Interviewer: The target is a chemotaxis protein from Alphaproteobacteria, or possibly one domain of it: MTALAISTEHGRGTARLTDTIATLSQELERIRVLGLKVEQTICAIAVRSAIDSAVVAELQHLDVLIQHIAALRDFSEQVAVECSDDAKIDLEAALDRVTLADVRRRLAHEGANDRQDNWEVL

The starting design is a 68-residue minibinder: EEEEEEEISKEELIDYLERKIDYYEREIEEYENSDDSGDSEEEREKWLEFDREQLEEMKIILEEVEKQ

Structure prediction before any mutation:
Amino acid sequence: MTALAISTEHGRGTARLTDTIATLSQELERIRVLGLKVEQTICAIAVRSAIDSAVVAELQHLDVLIQHIAALRDFSEQVAVECSDDAKIDLEAALDRVTLADVRRRLAHEGANDRQDNWEVL
Amino acid sequence: EEEEEEEISKEELIDYLERKIDYYEREIEEYENSDDSGDSEEEREKWLEFDREQLEEMKIILEEVEKQ
């Protein structure tokens, strides 16, 4: 059985649309988590110092931000469930617009193959 | 006077924390009750674990504010 040189390099920027949107939902969850950590830090600082209504007002803005991100996460997750399993998208141009290397790597699904890692990529 | 302003601000922070605790409790309960599409059981559990940790931390902070 000879498996000849199939063009296995095609599709480096091509991904299933469902997977792409699911990954976007996971990025939104990472942002929600970061927002909650910031919120807790601000609350802890407020407890140790003079509590100020301006700080509480900013906590309320942060809460709105966190809830907005959660809503987008949930919406994106549902869209991924409803996408056709065989729809594909070429991500090359979209990935080029992402300047944060870790985010770009996750959106490209490259983190699924961190084979020699003894080694966590920071 | 400065103490009265701080007491009002403390009440505002307590109200905020109580609302956030209620929000987390509802989110966790809804998430626990509505699985299924189910596949990422591991992912779902990771999200629940984080939210439970946040809920517990918020309760600790609330207790600290109330002691002041």

Designer: All structures and effects on binding described here come from computation, not from experiment.

Interviewer: The first trial is Glu6Gln, in the binder's first helix. What happens?

Designer: Glu6 only grazes the target's Ala50 and Ile51, and the mutation is predicted to be harmless. Glutamine grazes the same residues, so the charge seems to matter little here.

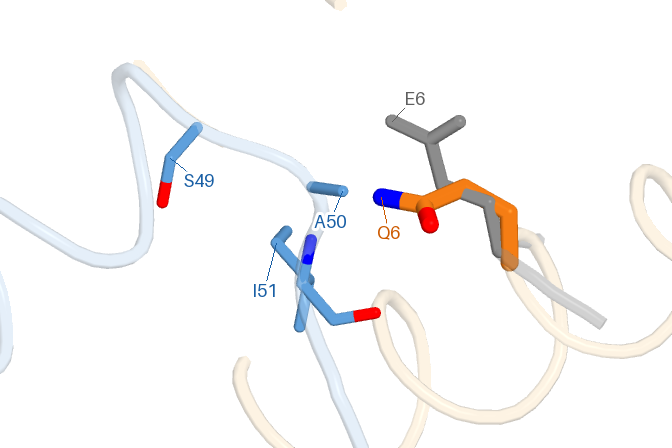
Glu6Gln near target Ser49, Ala50 and Ile51, with the old side chain gray, the new one orange and target residues blue. Here and below, any dashes link polar atoms that lie close in one sampled model; the text goes by what most predictions agree on, which may be fewer bonds.

Interviewer: What about Lys10Arg with Leu13Gln? Both original residues rest against the target's Ile51.

Designer: The pair ranks far worse than the running best, and the model finds no reliable binding arrangement. A polar glutamine may suit that hydrophobic contact poorly, but the two effects cannot be separated.

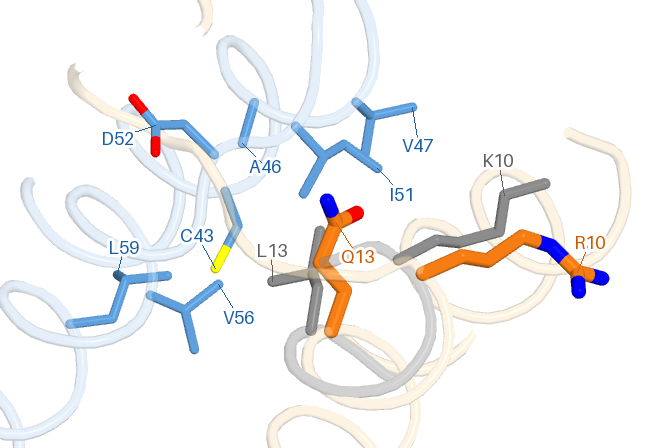
Lys10Arg and Leu13Gln, overlaid on the earlier pose, with target residues including Val47, Ile51 and Val56.

Interviewer: And Tyr16Gln, further along that helix?

Designer: Tyr16 lies against the target's Glu39, Leu59, Gln60 and Asp63, hydrogen bonding to Glu39 and the backbone of Leu59. With glutamine, the design is far less likely to bind, by the model. Its placement becomes uncertain, perhaps because glutamine can form hydrogen bonds but cannot replace the ring's broad surface.

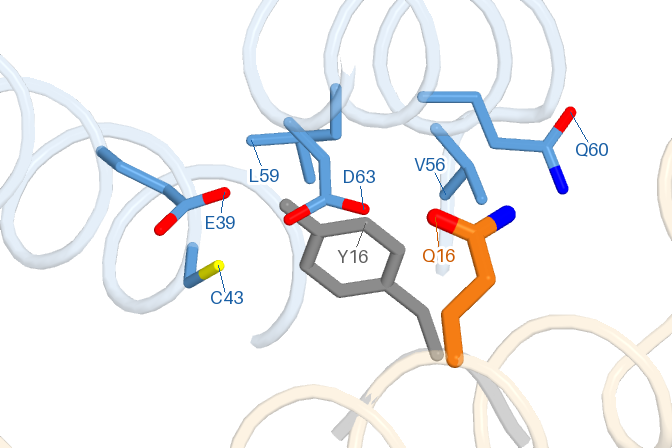
Tyr16Gln with target Glu39, Leu59, Gln60 and Asp63.

Interviewer: In the second helix, the binder's Glu57 leans on target Gln40. How does Glu57Leu fare?

Designer: It is predicted to be harmful, and no dependable pose emerges. A polar side chain may be a better neighbor for Gln40, though the contacts do not settle this.

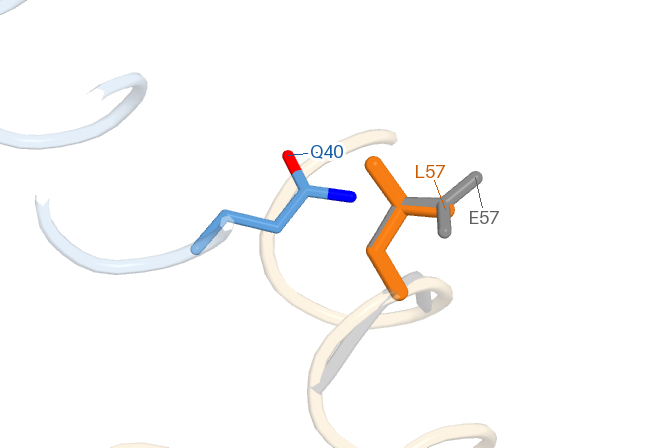
Glu57Leu beside target Gln40.

Interviewer: A turn away, the binder's Gln54 just brushes target Leu36 and Gln40. What does Gln54His do?

Designer: It ranks better and becomes the running best. Histidine packs against both residues and hydrogen bonds to the target's Glu39. A ring with polar nitrogens plausibly suits this partly hydrophobic, partly polar spot. Elsewhere, the binder's Tyr23 gains contact with target Gln67, while its Lys20 stops packing against Glu39.

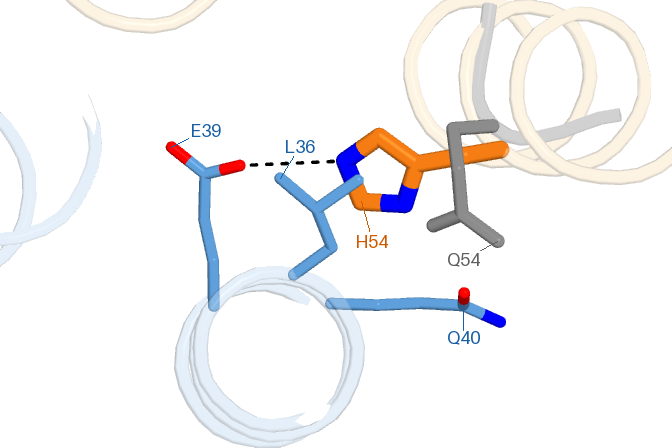
Gln54His with target Leu36, Glu39 and Gln40.

Interviewer: What about Glu43Gln, at a second-helix position with no lasting target contact?

Designer: The ranking is about the same, so the running best stands. Glutamine skims the target's Gln26 and Glu77, and the binder's Trp47 now meets Glu77, apparently to little effect.

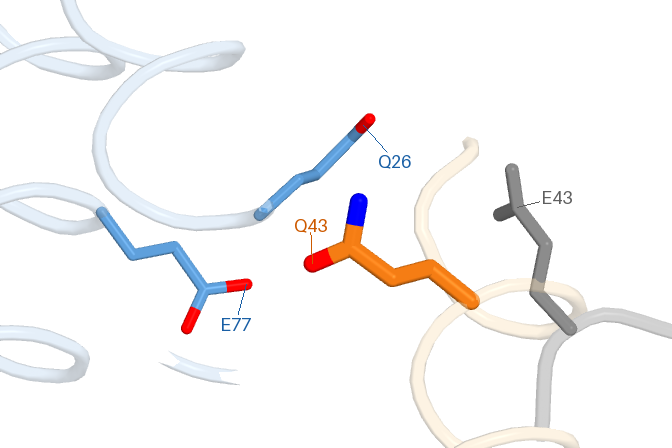
Glu43Gln near target Gln26 and Glu77.

Interviewer: The binder's Glu29, in the first helix, has no steady partner on the target either. And Glu29Ser?

Designer: That is predicted to be tolerated, without a gain. Serine also stays clear of the target, which probably explains it.

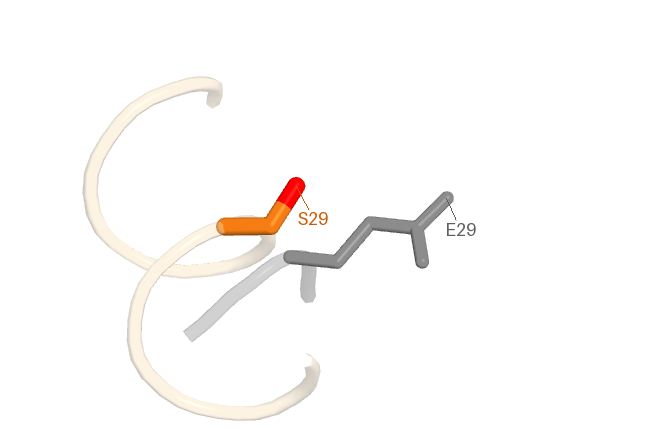
Glu29Ser, with no target residue close enough to be drawn.

Interviewer: The next trial pairs Tyr16Phe with Tyr23Asp. What is at stake?

Designer: Tyr16 has its hydrogen bonds and packing, now including target Cys43, while Tyr23 rests on target Gln67. The pair ranks about level with the running best and is not kept. Phenylalanine retains the packing without the hydrogen bonds, suggesting that the ring matters more than the hydroxyl. Asp23 loses touch with the target. The binder's salt bridge to target Arg32 also passes from Asp51 to Glu27, so gains and losses may offset each other.

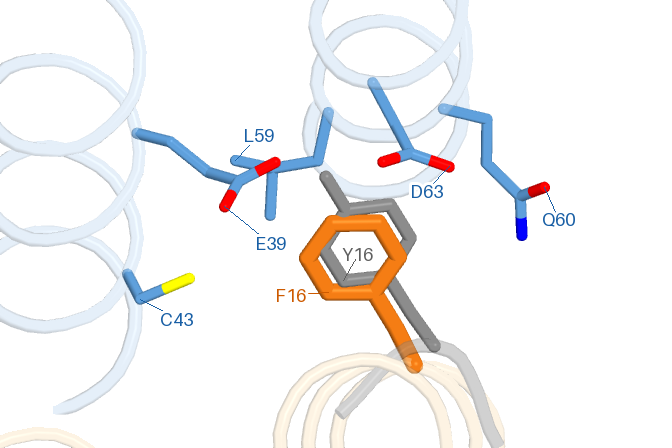
Tyr16Phe with target Glu39, Cys43, Leu59, Gln60 and Asp63.

Interviewer: The binder's Ser9 touches target Ile51 and Asp52 and hydrogen bonds to Ser53. What comes of Ser9Tyr?

Designer: By the model, binding is about as likely as before. Tyrosine packs on those same residues, but the hydrogen bonds to Ser53 disappear, including one from the binder's Glu12. Extra packing may make up for them. Serine stays.

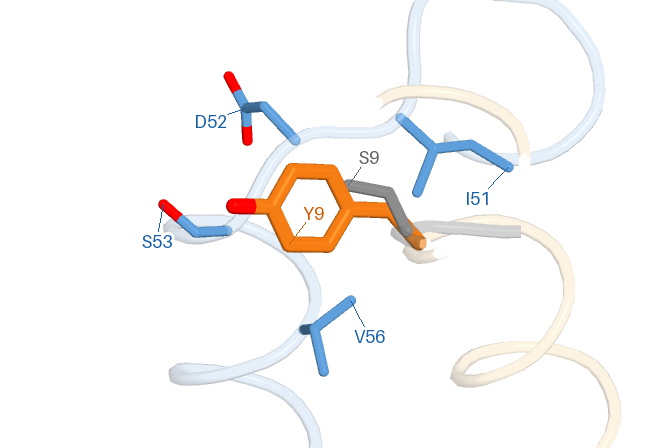
Ser9Tyr with target Ile51, Asp52, Ser53 and Val56.

Interviewer: How about Leu17Phe with Glu57Gln? Leu17 sits against target Cys43, and Glu57 against Gln40.

Designer: Together they are predicted to be very damaging, leaving no trustworthy pose. Phenylalanine might crowd Cys43, or position 57 might need its charge, since leucine also fares poorly there. Neither mutation is tested alone.

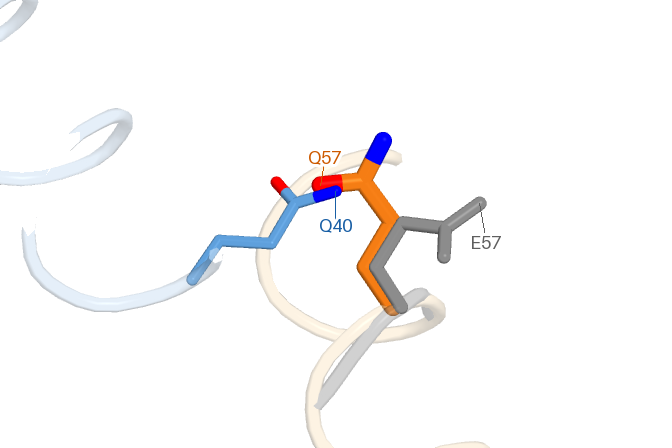
Glu57Gln, overlaid on the earlier pose, beside target Gln40.

Interviewer: In the loop between the binder's helices, Asp39 makes no regular target contact. What does Asp39Pro do?

Designer: It is predicted to be harmless but no help, and is left behind. Proline lightly touches target Val81, and the binder's Ser40 hydrogen bonds to target Glu77. Meanwhile the binder's Arg19 loses its salt bridge to target Asp63, possibly canceling any benefit.

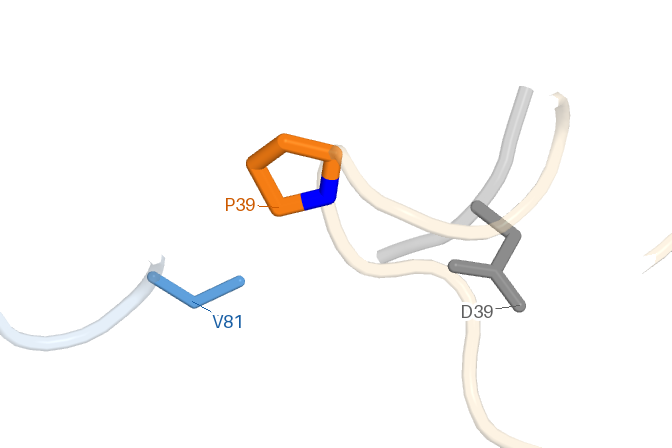
Asp39Pro near target Val81, with the old binder overlaid on the new pose.

Interviewer: Now take Tyr16Met with Met58Lys. Tyr16 spans the patch around target Leu59, and the binder's Met58 lies against target Glu39.

Designer: This ranks far worse, and the model cannot place the binder with confidence. Losing the ring is a plausible cause, given the glutamine result, but a lysine at the interface could contribute too.

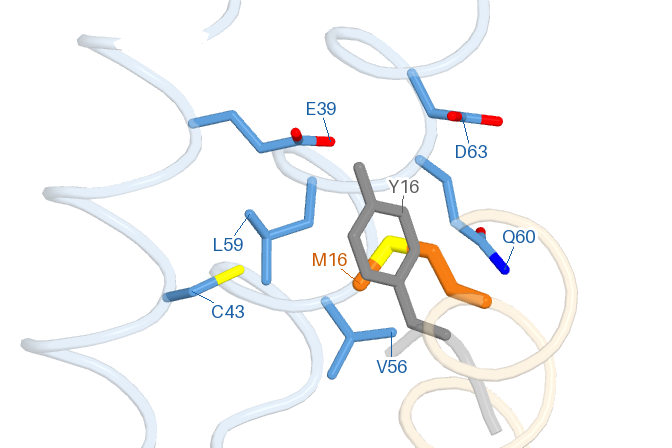
Tyr16Met with target Glu39, Cys43, Leu59 and Asp63.

Interviewer: Tyr16's contacts include the target's acidic Glu39 and Asp63. What about Tyr16Lys alone?

Designer: It is predicted to be severely harmful. No convincing complex forms, despite the complementary charge. A flexible chain probably cannot cover Cys43 and Leu59 of the target as a flat ring does.

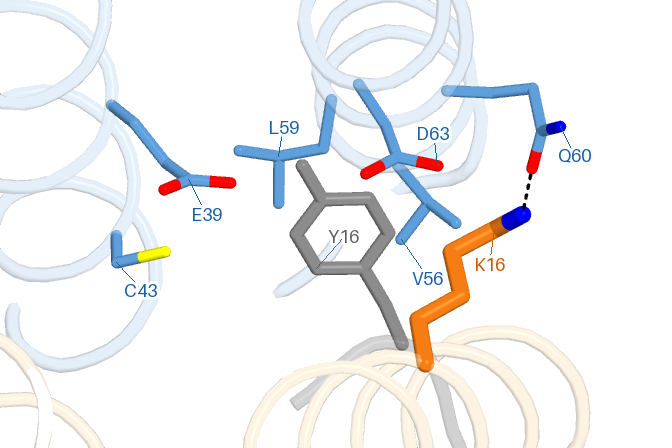
Tyr16Lys with target Glu39, Cys43, Leu59 and Asp63.

Interviewer: And Tyr23Asn, at the binder position that rests on target Gln67?

Designer: That design is less likely to bind, by the model. Asparagine makes no steady contact, and the binder's Tyr16, Tyr24 and His54 lose interactions with target Cys43, Glu39 and Gln40, respectively. Aspartate also loses Gln67 yet is tolerated alongside Tyr16Phe, so that loss alone may not explain the drop.

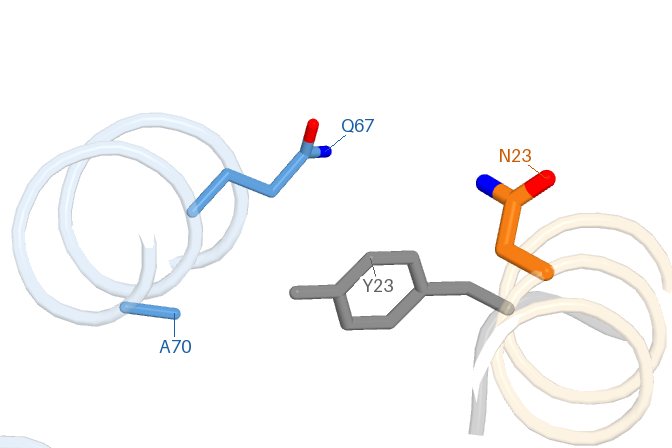
Tyr23Asn near target Gln67 and Ala70.

Interviewer: What about Leu13Met with Asp51Phe? The binder's Leu13 contacts target Ile51, and its Asp51 forms a salt bridge with target Arg32.

Designer: The rank hardly changes, and neither is carried forward. Methionine reaches the target's Cys43, Ile51, Val56 and Leu59, consistent with a hydrophobic site. Phenylalanine only skims the target, but the binder's Glu27 takes over the bridge to Arg32, which may cushion the loss.

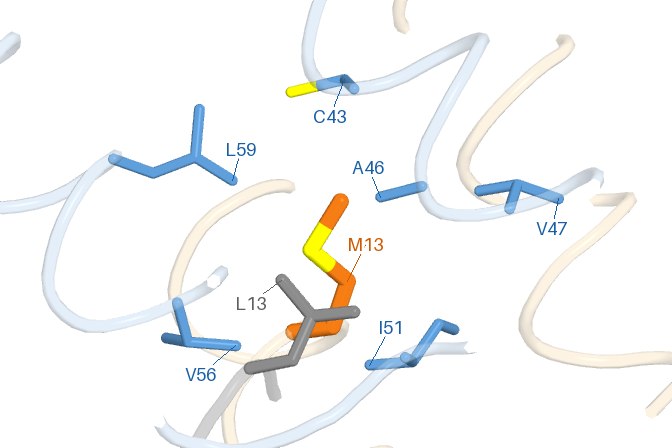
Leu13Met with target residues including Cys43, Ile51, Val56 and Leu59.

Interviewer: Back in the binder's loop, Asp36 has no consistent target contact. How does Asp36Leu fare?

Designer: It is predicted to be advantageous, giving a new running best that also retains His54. Leucine only brushes target Glu77, while the binder's Glu27 gains a salt bridge to target Arg73. Removing a negative charge near Glu77 may ease repulsion, since the direct contact seems too light to explain the gain.

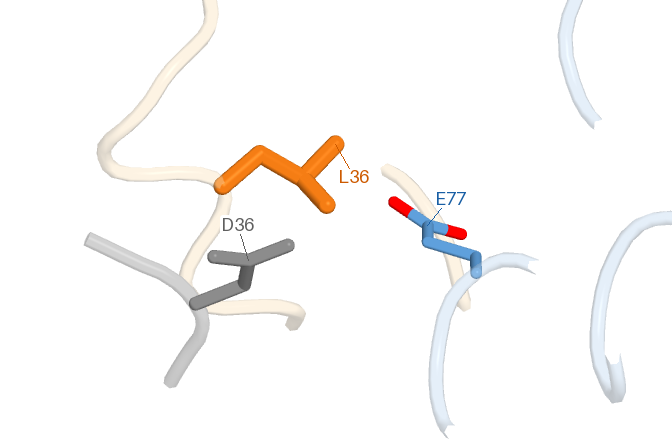
Asp36Leu near target Glu77.

Interviewer: The binder's Tyr24 packs against target Leu36 and Glu39, and hydrogen bonds to the latter. What happens with Tyr24Ala?

Designer: It ranks worse. Alanine no longer holds contact with the target, and its methyl group presumably leaves a gap where the ring was. The binder's Lys20 and Trp47 pick up some packing, evidently too little to compensate.

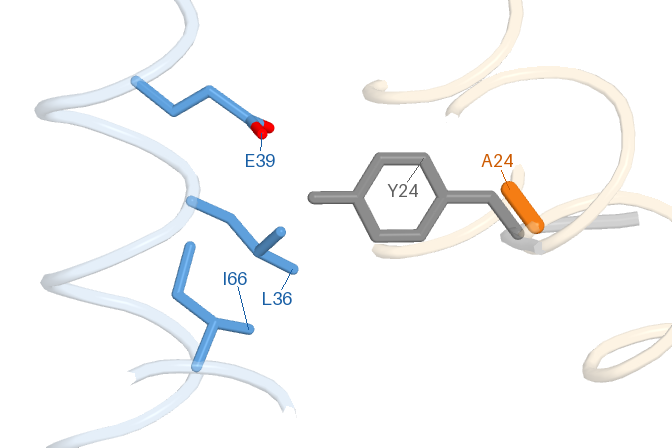
Tyr24Ala with target Leu36, Glu39 and Ile66.

Interviewer: Next is Gly38Phe with Ile61Leu. What do the old residues touch?

Designer: Gly38, in the binder's loop, touches nothing steadily, while Ile61, in the second helix, meets target Cys43 and Ala44. The pair is predicted to be helpful and becomes the running best. Phe38 settles against the target's Thr18, Ala22, Ala80 and Val81, and its binder neighbors Ser37 and Asp39 hydrogen bond to target Glu77 and Gln26. Leu61 keeps the old contacts and adds target Val47. Both cover more hydrophobic surface, a likely benefit, though neither can be credited separately.

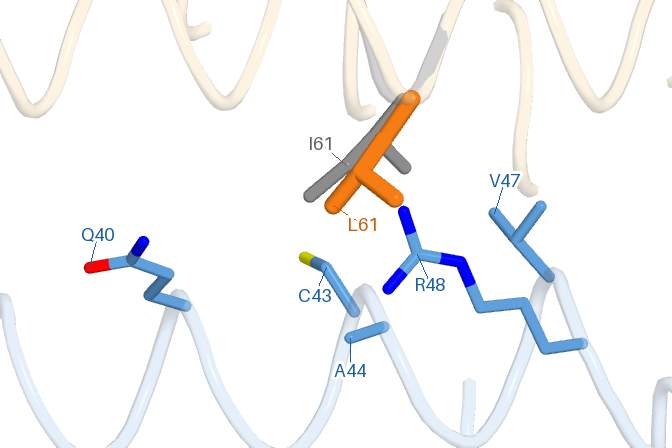
Ile61Leu with target residues including Cys43, Ala44 and Val47.

Interviewer: And Tyr16Arg, where the tyrosine still packs and hydrogen bonds between target Glu39 and Leu59?

Designer: The model makes binding far less likely and offers no reliable pose. Arginine has a flat end, but it is charged and sits on a flexible chain, so it probably substitutes poorly for an aromatic ring.

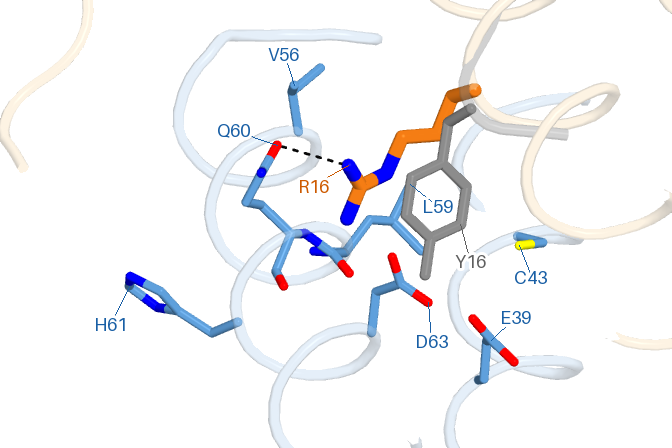
Tyr16Arg with target Glu39, Cys43, Leu59, Gln60 and Asp63.

Interviewer: Which design comes out best overall?

Designer: The one carrying Gln54His, Asp36Leu, Gly38Phe and Ile61Leu. It ranks far better than the start, and its interface is predicted with confidence. Its sequence is: EEEEEEEISKEELIDYLERKIDYYEREIEEYENSDLSFDSEEEREKWLEFDREHLEEMKILLEEVEKQ

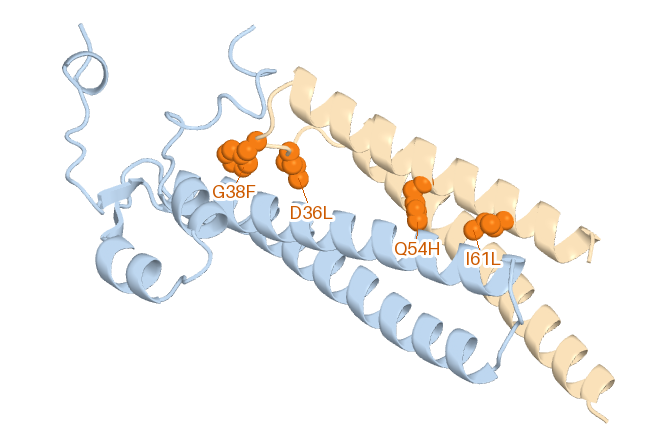
The final complex, with the target pale blue, the binder pale orange and side chains that differ from the start as orange spheres.

Interviewer: What does this target want from a binder?

Designer: The predictions favor an aromatic ring at binder position 16, against the target's Glu39, Cys43 and Leu59. Around target Leu36 and Glu39, they favor rings that also hydrogen bond, as the binder's Tyr24 and His54 do. Hydrophobic side chains at binder positions 13, 17 and 61 cover the target's stretch from Cys43 to Ile51.

In the binder's loop, the favored design has leucine at 36 and phenylalanine at 38, both against target Val81, although the evidence for Phe38 is shared with Leu61. Charged residues complete the modelled interface, with the binder's Arg19 and Lys20 pairing with target Asp63, and its Glu27 with target Arg73.

The predictions argue against glutamine or basic residues at binder position 16, alanine at 24, asparagine at 23 and leucine at 57. Lys10Arg with Leu13Gln, Leu17Phe with Glu57Gln, and Tyr16Met with Met58Lys are also disfavored, but only as pairs. Binder positions 6, 9, 29, 39 and 43 appear more forgiving, at least for the mutations tried.